Q: How can a small helical binder hold on to a surface that mixes charged and oily side chains? The target is a DinB-like domain-containing protein from unclassified Chloroflexota, possibly just one domain of it, and the binder has 81 residues.

Target: MTVSDRAAALADEFQERFATLDRLLQPLTTAQWALPCSGEGWPVGYVAHHIGQGIVRPRGWIEQVLVGEEPFAFDWEVTHELNRRRSARLGLPPRDETLRFLKVTAEHFGALVRSLSDEQLDRIGFAQRDARRDVAWVVKLVMRHIDEHRAGILGAIAGGGQRGGH

Starting binder: MSPEDYEIYIQFLDDGFQVRDAINDLELFGDNPADLKKLRKELDKAMEKFEKSAKKYAKVREKYTDPDSPNSPADFFSLLR

Predicted complex (target, then binder):
Amino acid sequence: MTVSDRAAALADEFQERFATLDRLLQPLTTAQWALPCSGEGWPVGYVAHHIGQGIVRPRGWIEQVLVGEEPFAFDWEVTHELNRRRSARLGLPPRDETLRFLKVTAEHFGALVRSLSDEQLDRIGFAQRDARRDVAWVVKLVMRHIDEHRAGILGAIAGGGQRGGH
Amino acid sequence: MSPEDYEIYIQFLDDGFQVRDAINDLELFGDNPADLKKLRKELDKAMEKFEKSAKKYAKVREKYTDPDSPNSPADFFSLLR
Repeated sequence: MTVSDRAAALADEFQERFATLDRLLQPLTTAQWALPCSGEGWPVGYVAHHIGQGIVRPRGWIEQVLVGEEPFAFDWEVTHELNRRRSARLGLPPRDETLRFLKVTAEHFGALVRSLSDEQLDRIGFAQRDARRDVAWVVKLVMRHIDEHRAGILGAIAGGGQRGGH
Repeated sequence: MSPEDYEIYIQFLDDGFQVRDAINDLELFGDNPADLKKLRKELDKAMEKFEKSAKKYAKVREKYTDPDSPNSPADFFSLLR
């Protein structure tokens, strides 16, 4: 059993970020679920699902390091292309299934983070060219990814069917 | 890397991530018996696709195993360990 004040604080922060996202998504209508976000023009529902993938994948990166594997080696160009292909394939994910996916995924991630020791938080969990980042940084990246996409959803909803062109 | 070889590489990665996604879905939702048969079928489909693209990628990787080649994917592939 590991007791880490840092891990507990990060887990609490993540859970608050997720709760904020969940409160935004729960009342969305079917029409709002389909609205395009700016940027890549993804529908709100796909962006919600994409947020969930941005929790599941970093959970995998952390778990990899916890069992002694090498840190994940990130490549932006490859990641962007894979995201483009997934968005084209998945289209508009079903609302109720996506909300369930998000909740279960967030529960698993929060539990993982809360279980981490100080030593585990300080392990290198991410690599990109000349930059190496610890597991704590990966947890913060997950939260930033949630915040960025939540802002995109808010923008789409505030526009109420705006014509995207970014 | 040639555009054709890059496409084979990207498809290999995309299919591999679809297998990982299917495994994650089983871990997250496999406790529900109503979903389990569908989830296993989706994993089998993803595995079949991945096996085909992995065979194509193996041939592409062999083209680029010369570390002296300026277009060698050896450093590129090391990012995916």

A: It has to cover nonpolar groups without stranding charges away from water or a partner. The target's helices present valines, a leucine and a phenylalanine among arginines and glutamates, and the binder meets them mainly with its first helix. All structures and binding effects here come from computation, not measurement.

Q: What does E7W do to the starting design?

A: Binder E7, in the first helix, forms a salt bridge with target R85. The variant ranks far lower. No reliable binding arrangement emerges, probably because tryptophan cannot replace the charge pairing.

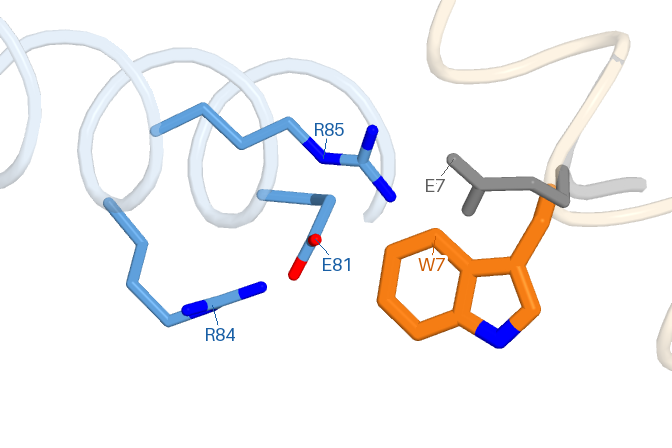
E7W is overlaid on the earlier pose near target E81, R84 and R85, with the old side chain gray, the new one orange and target residues blue. The close-ups each come from a single predicted structure, whose polar contacts are dashed; some don't hold up in repeat predictions, and the text doesn't count them.

Q: And E7K?

A: This replaces the same partner of target R85, and it is far inferior by the score. Again the placement is uncertain. Lysine would set a positive charge beside arginine, but both substitutions remove the carboxylate, which is the likely shared cause.

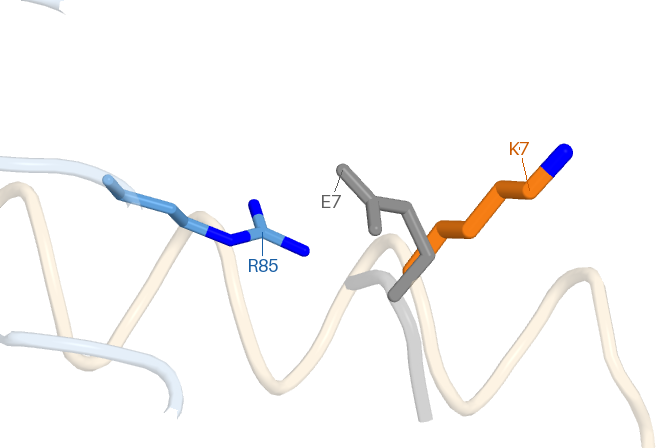
E7K is overlaid on the earlier pose beside target R85.

Q: What about Q18E?

A: Binder Q18, further along that helix, rests against target R89. The ranking is essentially unchanged, so the starting design remains the baseline. Glutamate keeps the contact and adds a salt bridge to R89, whose benefit may be offset by the cost of shedding water.

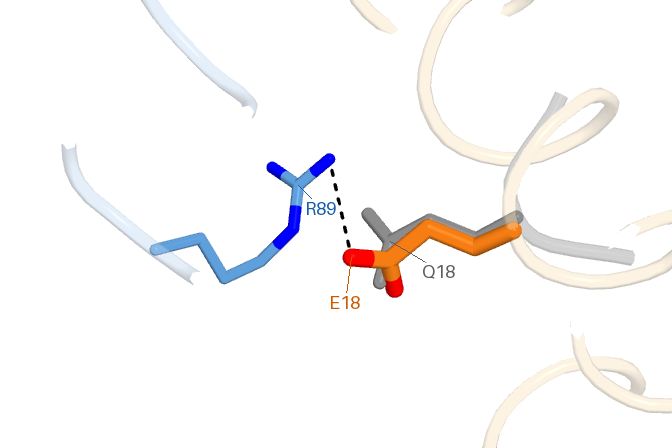
Q18E is shown with target R89.

Q: How does L28I fare?

A: Binder L28, near the end of the first helix, lies against target F101, V104 and H108. The variant ranks higher and becomes the baseline. Isoleucine keeps F101 and V104 but leaves H108, and the binder repositions, bringing its L13 against target F74. Branching closer to the backbone may suit this nonpolar patch.

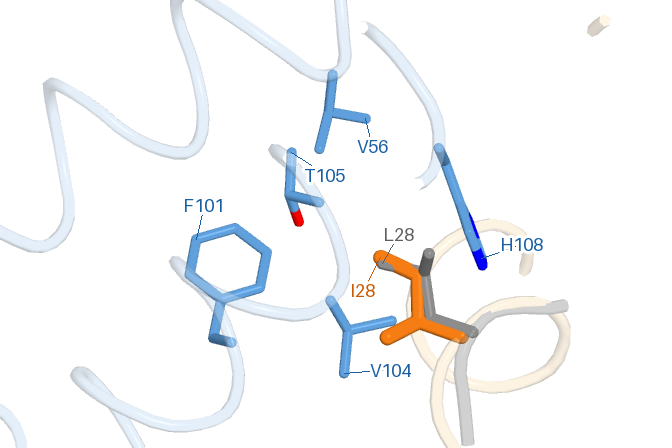
L28I is shown among target V56, F101, V104, T105 and H108.

Q: What happens with Y9W?

A: Binder Y9, in the first helix, only grazes target V78. By the score, the substitution is inferior. Tryptophan makes fuller contact with V78, so the contacts do not explain the drop.

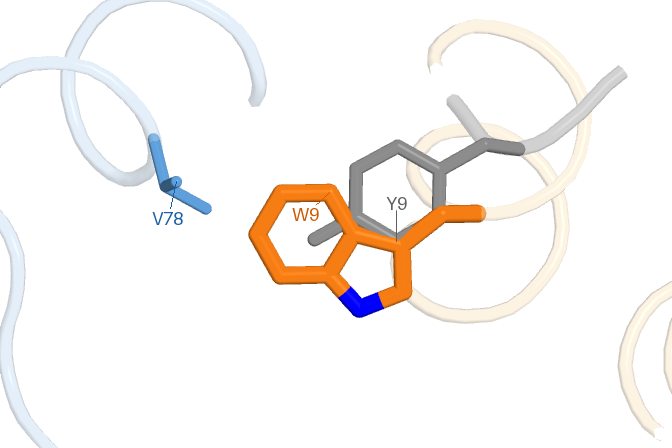
Y9W is shown beside target V78.

Q: What of R20L/S69R?

A: Binder R20, in the first helix, brushes target W61, while binder S69 sits in a loop with no lasting target contact. The pair is superior by the score and joins L28I in the baseline. Neither new side chain holds on to the target, but the binder settles differently: its F29 gains target E97 and loses F101, and its N24 leaves target V56. Removing a positive charge near an arginine-rich surface might help, though neither substitution is isolated.

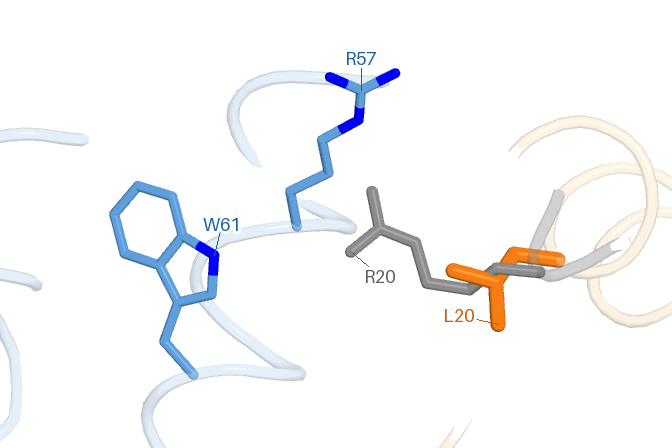
R20L is shown with target R57 and W61.

Q: And Y6N/F29Y?

A: At opposite ends of the first helix, binder Y6 lightly touches target E77 and V78, and binder F29 lies against target E97 and R100. This variant ranks much lower. N6 has no persistent target contact, while Y29 keeps both neighbours and adds a hydrogen bond to the backbone of E97. Losing the ring at position 6 or confining a hydroxyl at 29 could be responsible.

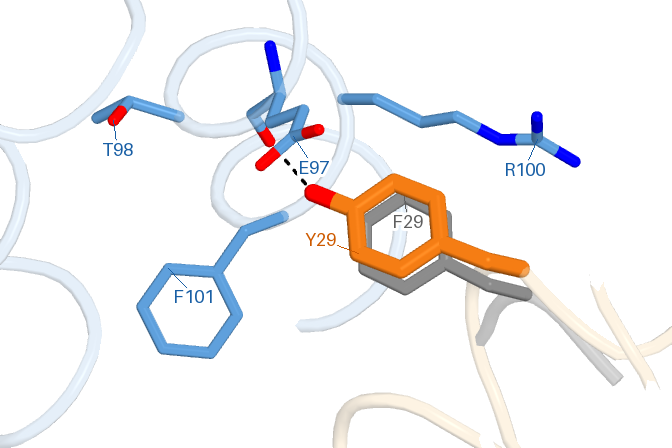
F29Y is shown with target E97, T98, R100 and F101.

Q: What does E27T do?

A: Binder E27, late in the first helix, has only a glancing contact with target R59. The variant ranks about level and is not kept. Threonine loses that contact, while binder Q11 gains a hydrogen bond to target R85 and binder I28 reaches target R100. The glutamate seems to contribute little.

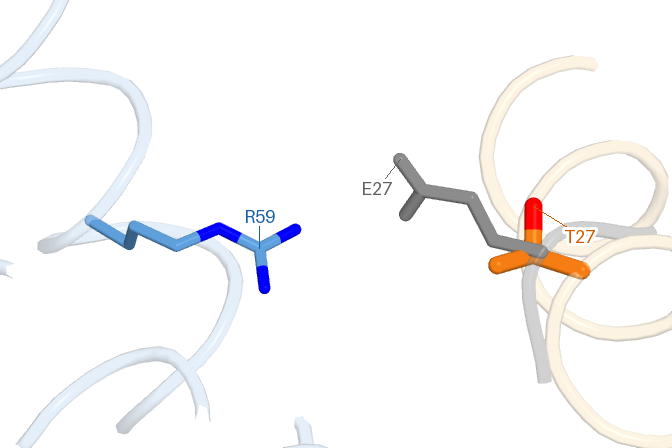
E27T is shown near target R59.

Q: How about I10R?

A: Binder I10, in the first helix, nestles against target V78, E81 and R85. The result is far inferior by the score, and no dependable complex is predicted. Arginine probably disrupts the nonpolar fit while bringing positive charge close to R85.

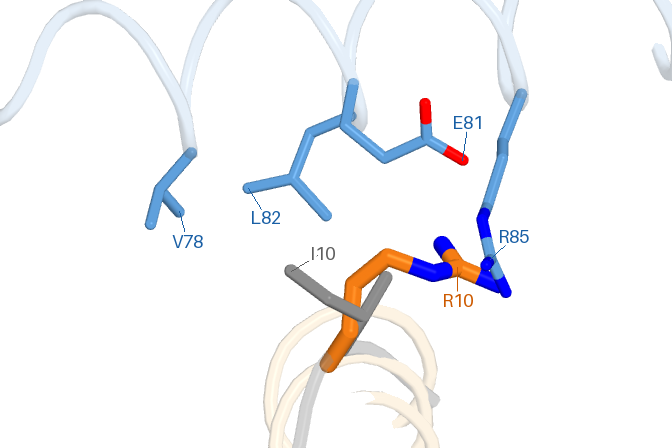
I10R is overlaid on the earlier pose among target V78, E81, L82 and R85.

Q: And Q11S/D14Q?

A: Both lie in the first helix. Binder Q11 skims target R85, while binder D14 sits against target L82 and R85 and forms a salt bridge with R89. Together the substitutions rank far lower, leaving the binder's position unresolved. The lost aspartate charge is a plausible cause, but its effect cannot be separated from that of Q11S.

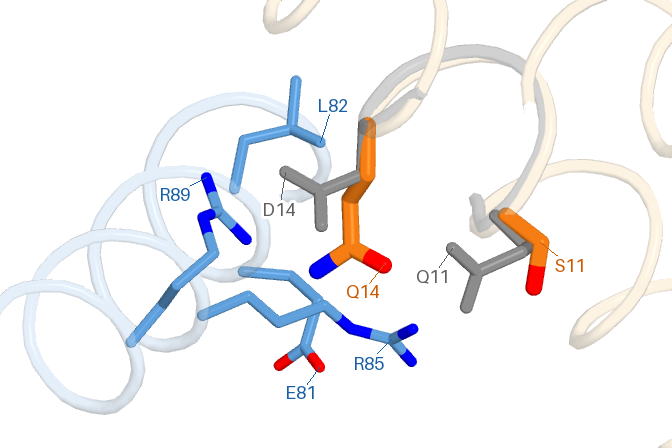
Q11S/D14Q is overlaid on the earlier pose with target E81, L82, R85 and R89.

Q: What comes of Q18H/R81K?

A: Binder Q18 leans on target R89, and binder R81, at the chain's tip, just reaches target E69. The score marks this pair as inferior. Histidine still meets R89, while lysine has no regular target partner. These small contact differences do not clearly explain the result.

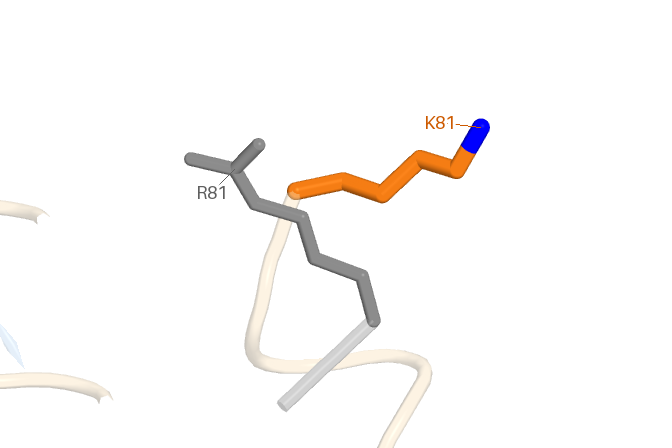
R81K is shown with the old binder overlaid on the new pose, and no target residue is close enough to be drawn.

Q: What about L13A/S78N?

A: Binder L13, in the first helix, contacts target L82, and binder S78, in the third, grazes target Q64 and E69. The variant ranks lower. The binder moves, with A13 still against L82, N78 brushing target P71, F72 and A73, and I28 meeting target R100. Alanine may cover L82 less well, although the asparagine could also matter.

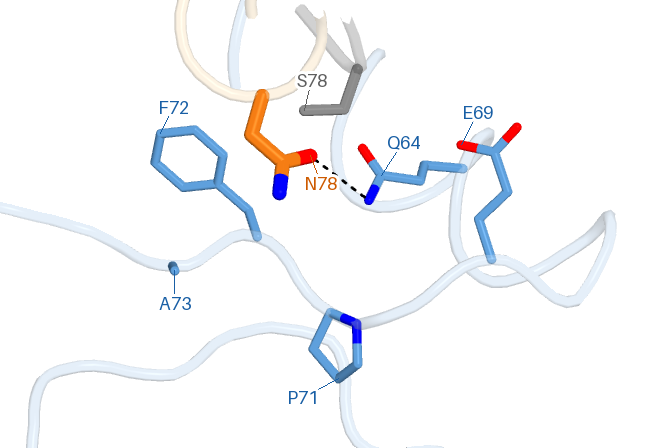
S78N is shown with target Q64, E69, P71, F72 and A73.

Q: How does D21N fare?

A: In the baseline, binder D21, in the first helix, hydrogen-bonds to target Q53 and forms a salt bridge with target R86. The variant falls far lower in the ranking and has no trustworthy binding geometry. Asparagine is nearly the same size as aspartate, which points to the charge as the important feature.

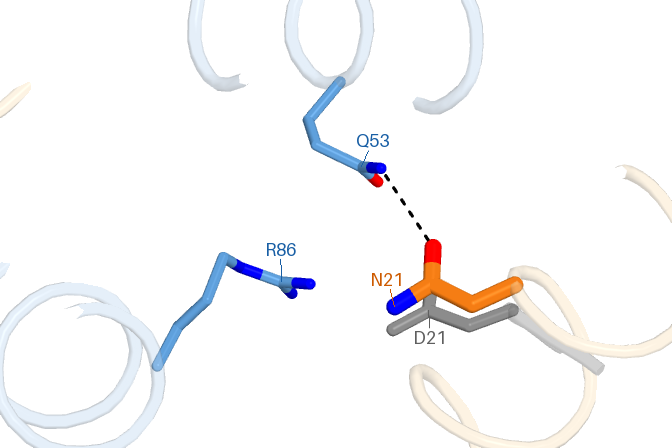
D21N is shown with target Q53 and R86.

Q: And I10E?

A: This again replaces the binder isoleucine lying against target V78, E81 and R85. By the score it is much inferior, with no convincing placement. Since either charge fares badly, the position probably needs a nonpolar side chain to cover V78 and the carbon stems of its charged neighbours.

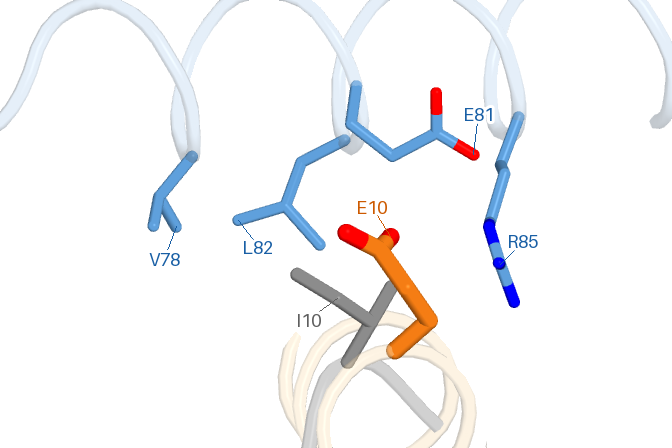
I10E is overlaid on the earlier pose among target V78, E81, L82 and R85.

Q: What does S78Q do?

A: Binder S78 has only those faint contacts with target Q64 and E69. The variant ranks about the same and is not carried forward. Glutamine finds no stable partner, though the binder adjusts and its I28 meets target R100. This position appears peripheral.

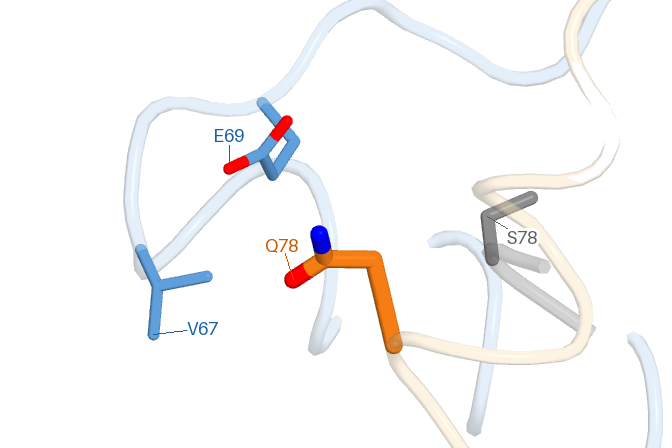
S78Q is shown near target V67 and E69, with the old binder overlaid on the new pose.

Q: What happens with Y6W/D75N?

A: Binder Y6 grazes target E77 and V78, and binder D75, in the third helix, grazes target A73. The pair ranks higher and enters the baseline. W6 lies against target E77 and E81, while N75 has no sustained target contact. Binder Q11 also gains a hydrogen bond to target R85, and binder I28 meets target R100. The broad indole may cover the glutamates' carbon stems well, but neither substitution can take sole credit.

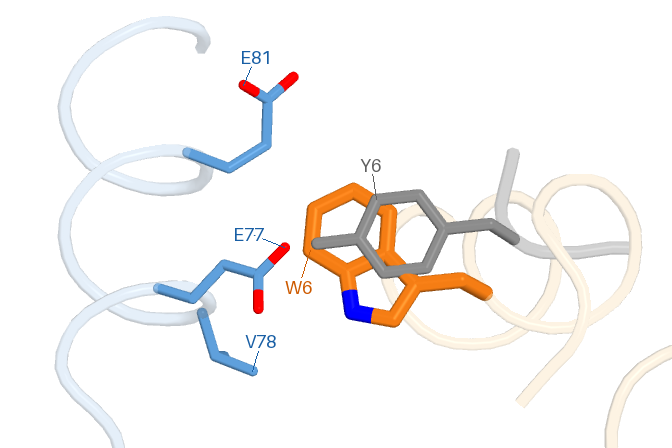
Y6W is shown with target E77, V78 and E81.

Q: Which design is best overall?

A: The one carrying Y6W/R20L/L28I/S69R/D75N. It ranks far higher than the start, and its interface is predicted with confidence.

Final binder: MSPEDWEIYIQFLDDGFQVLDAINDLEIFGDNPADLKKLRKELDKAMEKFEKSAKKYAKVREKYTDPDRPNSPANFFSLLR

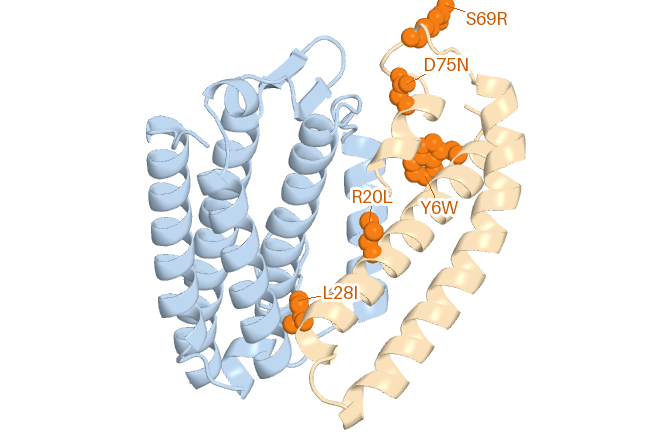
The whole final complex shows the target in pale blue and the binder in pale orange, with side chains that differ from the start as orange spheres.

Q: What does this target want from a binder?

A: The predictions favor a helix that offers acidic side chains to the target's arginines and nonpolar ones to the surfaces between them. In the final model, binder E7 pairs with target R85, D14 with R89, and D21 with R57 while hydrogen-bonding to Q53. Binder Q11 adds a hydrogen bond to target R85, and loop residue D31 pairs with target R100. The case for an acid is clearest at positions 7 and 21.

For nonpolar contact, the predictions favor binder I10 against target V78 and R85, and I28 against target R100, F101 and V104. Binder L13 and F17 cover target L82, while binder F29 and W6 lie along charged target side chains, although their individual contributions are not isolated.

They argue against removing the acids at 7 or 21, putting either charge at 10, or using tryptophan at 9. An extra contact alone is a poor guide, since even the added salt bridge at binder position 18 brings no predicted gain in binding.